User: The target is a non-heme iron oxygenase ferredoxin subunit from a Chloroflexota bacterium.

Target sequence: MPFSRPACQEPDCVFVPIALVEDLPPGERLFVHIDEWDVVLFNLDGQIFALEDRCTHAGRPIGEGEIEDGVLTCPYHGSRFDVRTGAVVAPPATEPLLAFPVRVVDGLIALGLPAF

Starting binder sequence: MIIIIYTRRRGNRVKIMRLEIDAERGYARVFLYDEKTREFVFVAEFKGDMEEVIRRALRKLFKVLKQ

Reply: All the structures and binding changes discussed here are computational predictions, not experimental observations.

User: What does isoleucine do in place of both Tyr6 and Thr7, in the binder's first strand?

Reply: The calculation strongly disfavors this design. Tyr6 pairs backbone to backbone with target Phe31 and touches Val32, whereas Ile6 pairs with His33. Thr7 only grazes the target, while Ile7 meets its Leu30 and Val32. The strand appears to slide along its partner, and binder Met1 and Ile3 lose hydrophobic contacts. Neither mutation can be blamed alone.

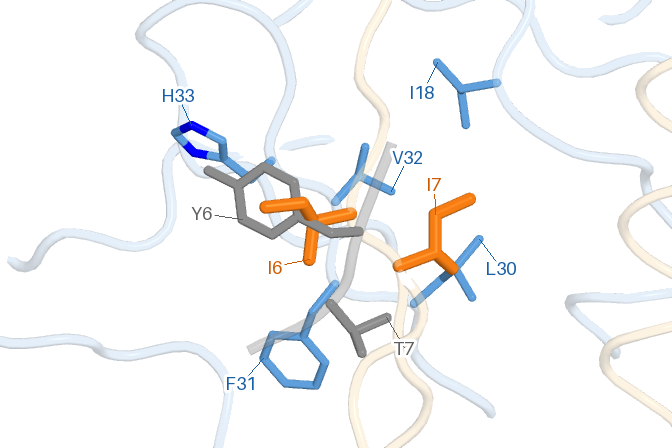
Isoleucines in place of Tyr6 and Thr7 near target Leu30 to His33, with the old binder overlaid on the new pose, old side chains gray, new ones orange and target residues blue. Only one of the repeated predictions is pictured each time, with dashes for its possible hydrogen bonds; the text goes by what most predictions agree on, which may be fewer bonds.

User: What about phenylalanine in place of Tyr6, with glutamate in place of Arg8?

Reply: The predicted effect is strongly negative. In the parent, both residues lie against target Phe31, and Arg8 also touches Glu64 and forms a salt bridge with Asp53. Reversing its charge could repel those acidic residues, but the variant cannot be placed reliably, so this is conjecture.

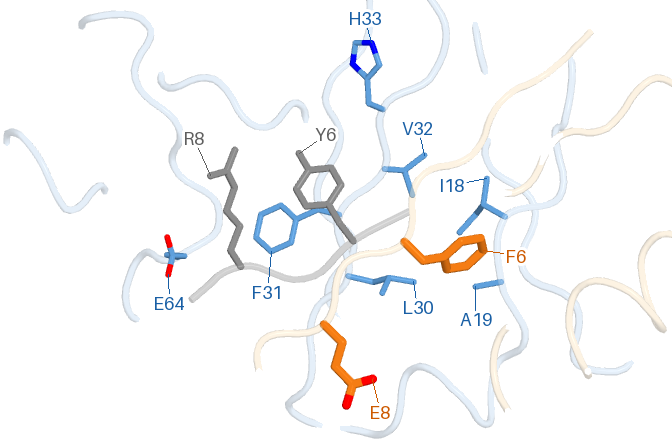
Phenylalanine in place of Tyr6 and glutamate in place of Arg8, overlaid on the parent's pose near target Phe31, Val32 and Glu64.

User: And valine in place of Ile54, in the binder's helix?

Reply: The score is essentially unchanged, and the parent stays. Both side chains rest on target Pro17, so isoleucine's extra carbon seems dispensable.

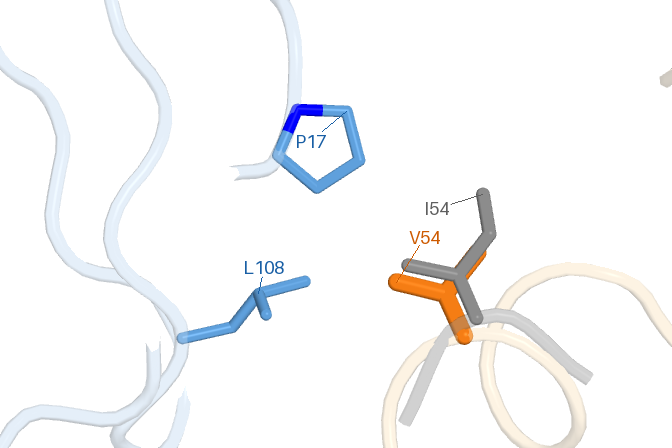
Valine in place of Ile54, with target Pro17 and Leu108.

User: How does proline fare in place of Arg59, in the same helix?

Reply: It is far inferior by the score. Proline touches target Leu20, as arginine does, but it lacks the amide hydrogen that a helix uses for hydrogen bonding. The likely distortion may explain why nearby binder Phe62 loses target Ala19. Binder Ile3 and Arg10 also lose contacts.

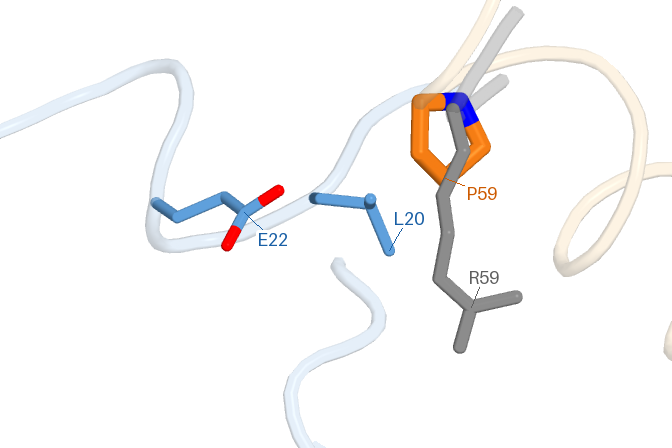
Proline in place of Arg59, with target Leu20 and Glu22.

User: Suppose the helix has isoleucine in place of Arg59 and arginine in place of Lys66?

Reply: The calculation favors this design, which becomes the parent. Ile59 keeps the contact with target Leu20, a natural partner for a hydrophobic side chain, and Arg66 keeps lysine's salt bridge to target Asp23. The binder also repositions, with its Met1 and Ile3 giving up contacts. Since both mutated residues retain their partners, the contacts do not establish which one helps.

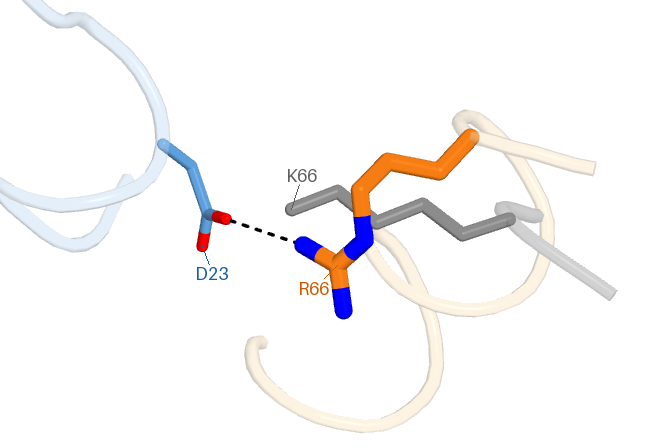
Arginine in place of Lys66, with target Asp23.

User: What happens with phenylalanine in place of Leu58, midway along the helix?

Reply: The design scores far below the new parent. Leu58 sits against target Ile18 and Ala19, but Phe58 finds no lasting partner. The binder moves, and its Ile54 loses target Pro17 while its Arg55 loses a hydrogen bond to the Asp106 backbone. The ring may be too bulky for the helix to sit as before.

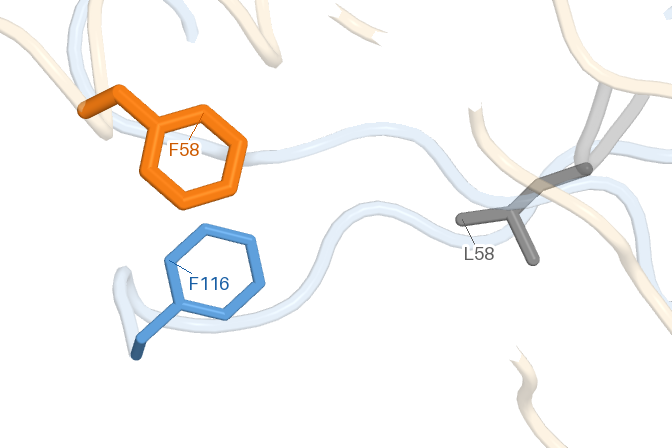
Phenylalanine in place of Leu58, with target Phe116 and the old binder overlaid on the new pose.

User: And isoleucine in place of Leu58?

Reply: This too is strongly disfavored by the calculation. Ile58 touches target Pro17 instead of Ile18 and Ala19, and binder Phe62 loses target Asp23 and Leu30. Isoleucine matches leucine in size but branches closer to the backbone, which suggests that shape matters here as well as hydrophobicity.

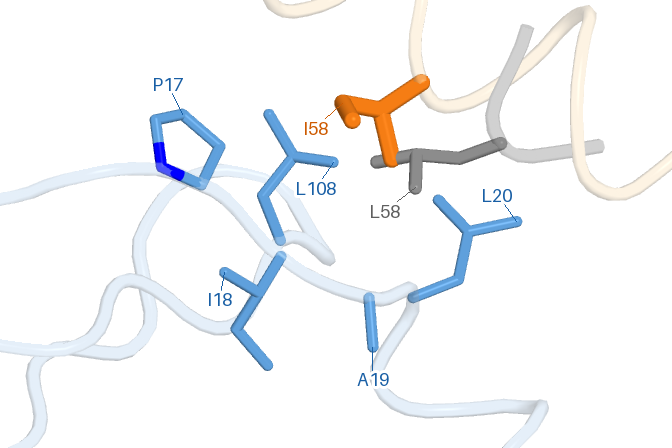
Isoleucine in place of Leu58, with target Pro17 to Leu20 and Leu108.

User: What does aspartate do in place of Ile5, in the first strand?

Reply: The predicted effect is positive, and this design becomes the parent. Ile5 lies among target Val16, Ile18 and Ile34, whereas Asp5 pairs backbone to backbone with His33. In the new parent, binder Ile4 covers target Ile18, Val32 and Ile34, and Thr7 pairs with target Phe31. Neighboring side chains in a strand point opposite ways, so a charge at position 5 may favor an alignment that turns it away from the hydrophobic patch and leaves that to Ile4.

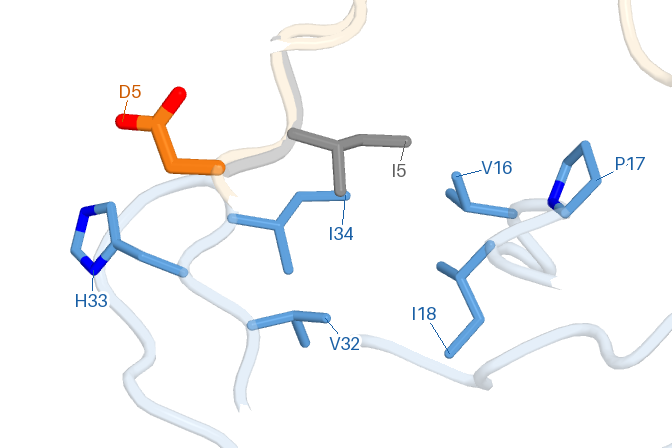
Aspartate in place of Ile5, with target Val16 to Ile18 and Val32 to Ile34.

User: How about isoleucine in place of Tyr6, with tyrosine in place of the helix's Phe62?

Reply: By the score, the pair is far inferior to the parent. Tyr6 now lies against target Ile18 and Val32 and hydrogen bonds to the Ile18 backbone, while Ile6 only brushes that surface. Tyr62 keeps phenylalanine's contacts with target Ala19, Asp23 and Leu30 and makes its own bond to the Ile18 backbone. Losing Tyr6 is a plausible cause, though the added hydroxyl at 62 could also carry a cost.

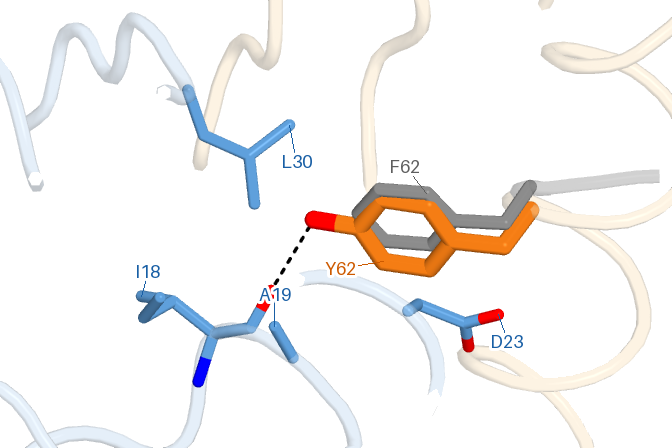
Tyrosine in place of Phe62, with target Ile18, Ala19, Asp23 and Leu30.

User: What about phenylalanine in place of Ile4, in the first strand?

Reply: The calculation disfavors it. Phe4 keeps isoleucine's contacts with target Ile18, Val32 and Ile34 and adds Val16, while binder Ile2 moves from Val16 to Ile34. Wider reach does not ensure a better fit, and isoleucine's compact, strand-friendly shape may suit this patch more.

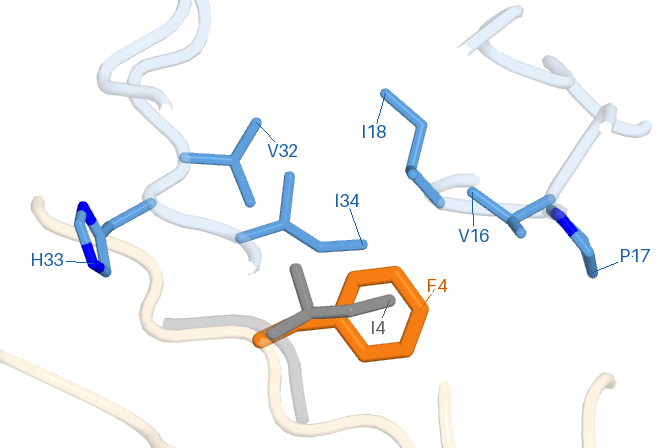
Phenylalanine in place of Ile4, with target Val16 to Ile18 and Val32 to Ile34.

User: And leucine in place of Ile2, near the strand's start, with glutamine in place of Phe62?

Reply: Together they have a large negative predicted effect. Leu2 retains target Val16 and adds Ile34. Gln62 keeps only target Asp23, abandoning Ala19 and Leu30. Replacing the ring on that hydrophobic surface with a polar amide seems the likelier cause, although the mutations are not tested separately.

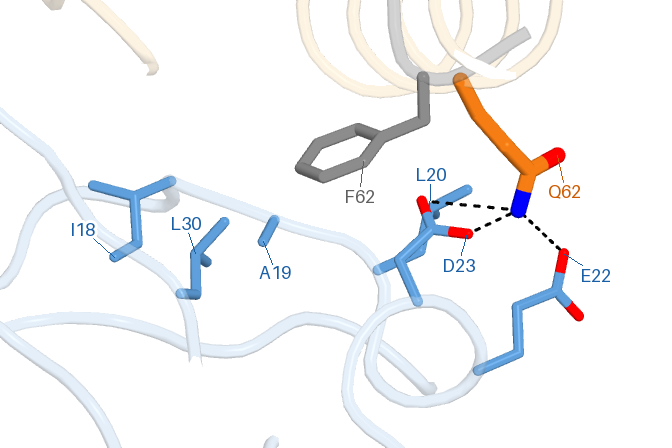
Glutamine in place of Phe62, with target Ala19, Asp23, Leu30 and their neighbors.

User: What if phenylalanine is in place of Leu58 and methionine in place of Phe62?

Reply: That design is heavily disfavored by the calculation. This time Phe58 keeps leucine's partners, target Ile18 and Ala19, and adds Pro17 and Leu108, but Met62 loses the aromatic ring's hold on the target. The binder is displaced, and its Ile4 leaves target Ile18 and Val32. The ring at 58 appears to be accommodated only at the expense of packing elsewhere.

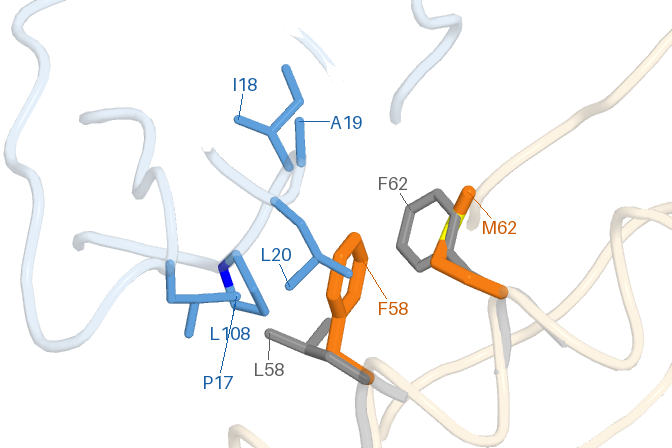
Phenylalanine in place of Leu58 and methionine in place of Phe62, with target Pro17 to Leu20 and Leu108, and the old binder overlaid on the new pose.

User: How does valine in place of Ile54 fare in the current parent?

Reply: The predicted effect is again neutral, so Ile54 stays. Valine still reaches target Pro17, and either branched side chain seems sufficient.

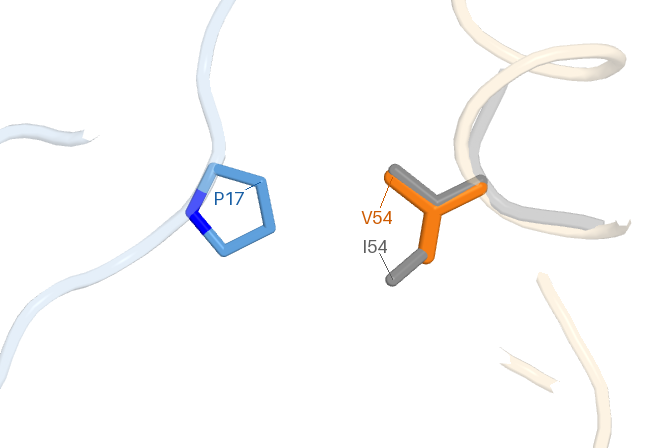
Valine in place of Ile54, with target Pro17.

User: What about lysine in place of Arg55, with arginine in place of Leu58?

Reply: The result is inferior by the score. Arg55 hydrogen bonds to the backbone of target Asp106, in a loop, while the shorter lysine makes no persistent contact. Arg58 keeps target Ala19 but loses Ile18, and binder Ile2 and Ile4 lose contacts too. Both the missing bond and a charge on a hydrophobic surface could contribute.

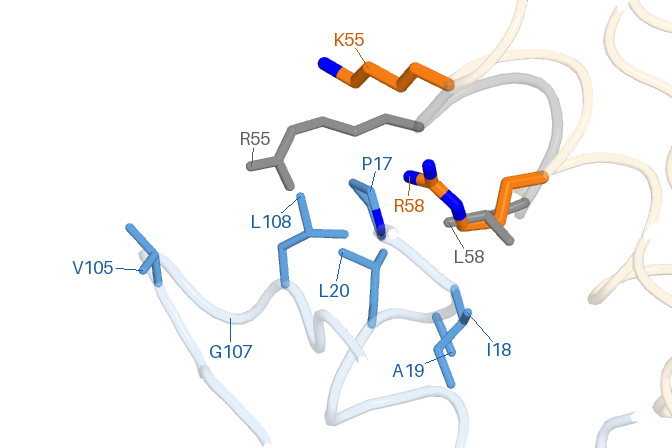
Lysine in place of Arg55 and arginine in place of Leu58, with target Pro17 to Leu20, Val105, Gly107 and Leu108.

User: And lysine in place of Glu51, early in the helix?

Reply: The calculation shows no clear preference, so Glu51 remains. Glutamate sits near the similarly charged target Asp106, and lysine turns that encounter into a salt bridge. The contacts do not explain the lack of gain, though water often weakens such interactions at a surface.

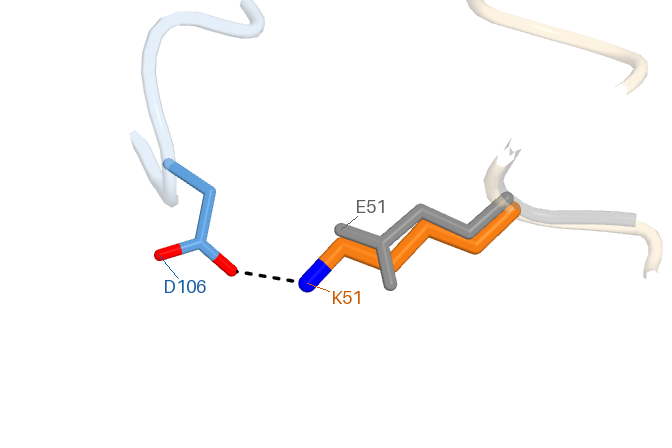
Lysine in place of Glu51, with target Asp106.

User: What does valine do in place of Tyr6?

Reply: Its predicted effect is negative. Val6 touches target Leu30 but gives up tyrosine's contacts with Ile18 and Val32 and its hydrogen bond to the Ile18 backbone. Binder Ile4 also loses Val32. This lone mutation supports a role for tyrosine, though it cannot separate the ring's contribution from the hydroxyl's.

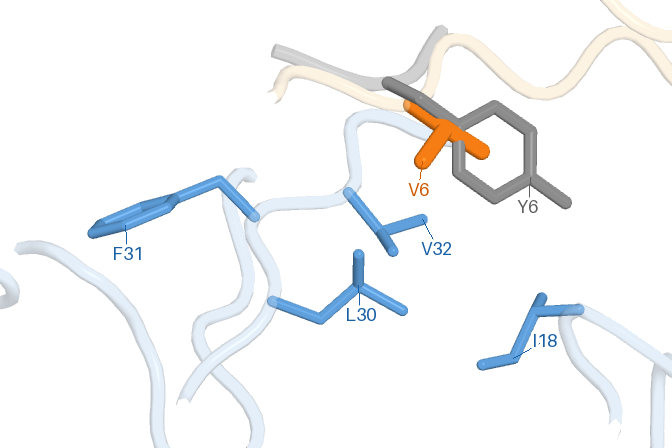
Valine in place of Tyr6, with target Ile18 and Leu30 to Val32.

User: And valine in place of Ile21, in the binder's second strand?

Reply: The score hardly moves, and the parent is kept. Ile21 only skims target Pro17, and valine has no consistent contact, so there is probably little to lose.

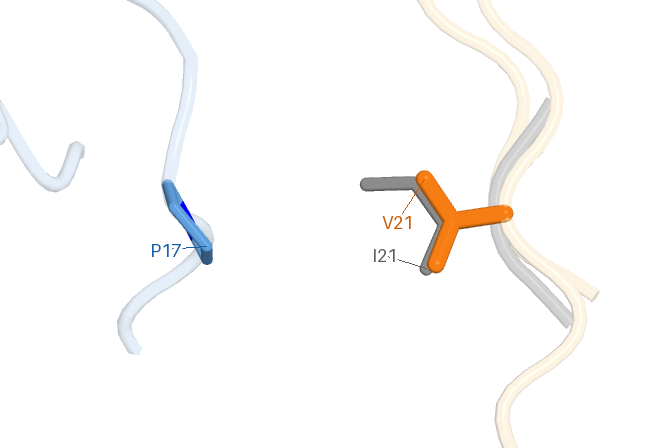
Valine in place of Ile21, with target Pro17.

User: Which design is best overall, and what does this target want from a binder?

Reply: The best has aspartate in place of Ile5, isoleucine in place of Arg59 and arginine in place of Lys66. It is far superior to the start by the score, and its interface is predicted with confidence.

Its sequence is: MIIIDYTRRRGNRVKIMRLEIDAERGYARVFLYDEKTREFVFVAEFKGDMEEVIRRALIKLFKVLRQ

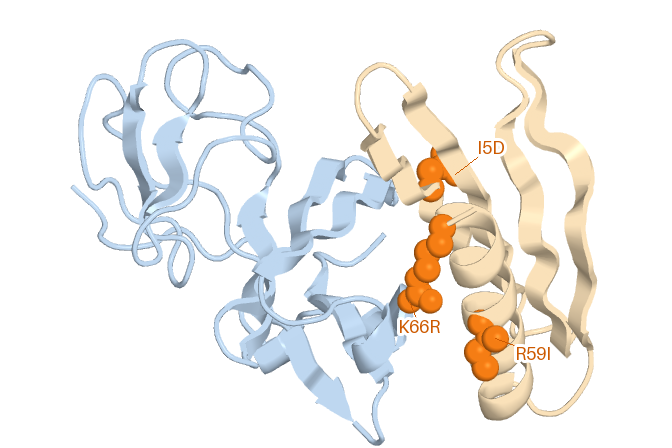
The final complex, with the target pale blue, the binder pale orange and the side chains that differ from the start as orange spheres.

The predictions favor a strand and a helix that share the target's hydrophobic surface around Ile18. In the strand, binder Asp5 and Thr7 pair with the backbone of target His33 and Phe31. Position 4 prefers isoleucine to phenylalanine against target Ile18, Val32 and Ile34, and position 6 prefers tyrosine, which offers both a ring and a hydrogen bond.

In the helix, the calculation favors leucine at 58 against target Ile18 and Ala19. It also supports phenylalanine at 62 over target Ala19 and Leu30, and arginine at 55 reaching the Asp106 backbone, though those two are only changed alongside other mutations. Isoleucine at 59, on target Leu20, and arginine at 66, bridging to target Asp23, are favored as a pair. Positions 21, 51 and 54 tolerate the substitutions tried.

The predictions argue against proline within the helix, a ring or branching near the backbone at 58, and small aliphatic residues at 6. They also caution against gaining a local contact while disturbing how the strand and helix sit on the target.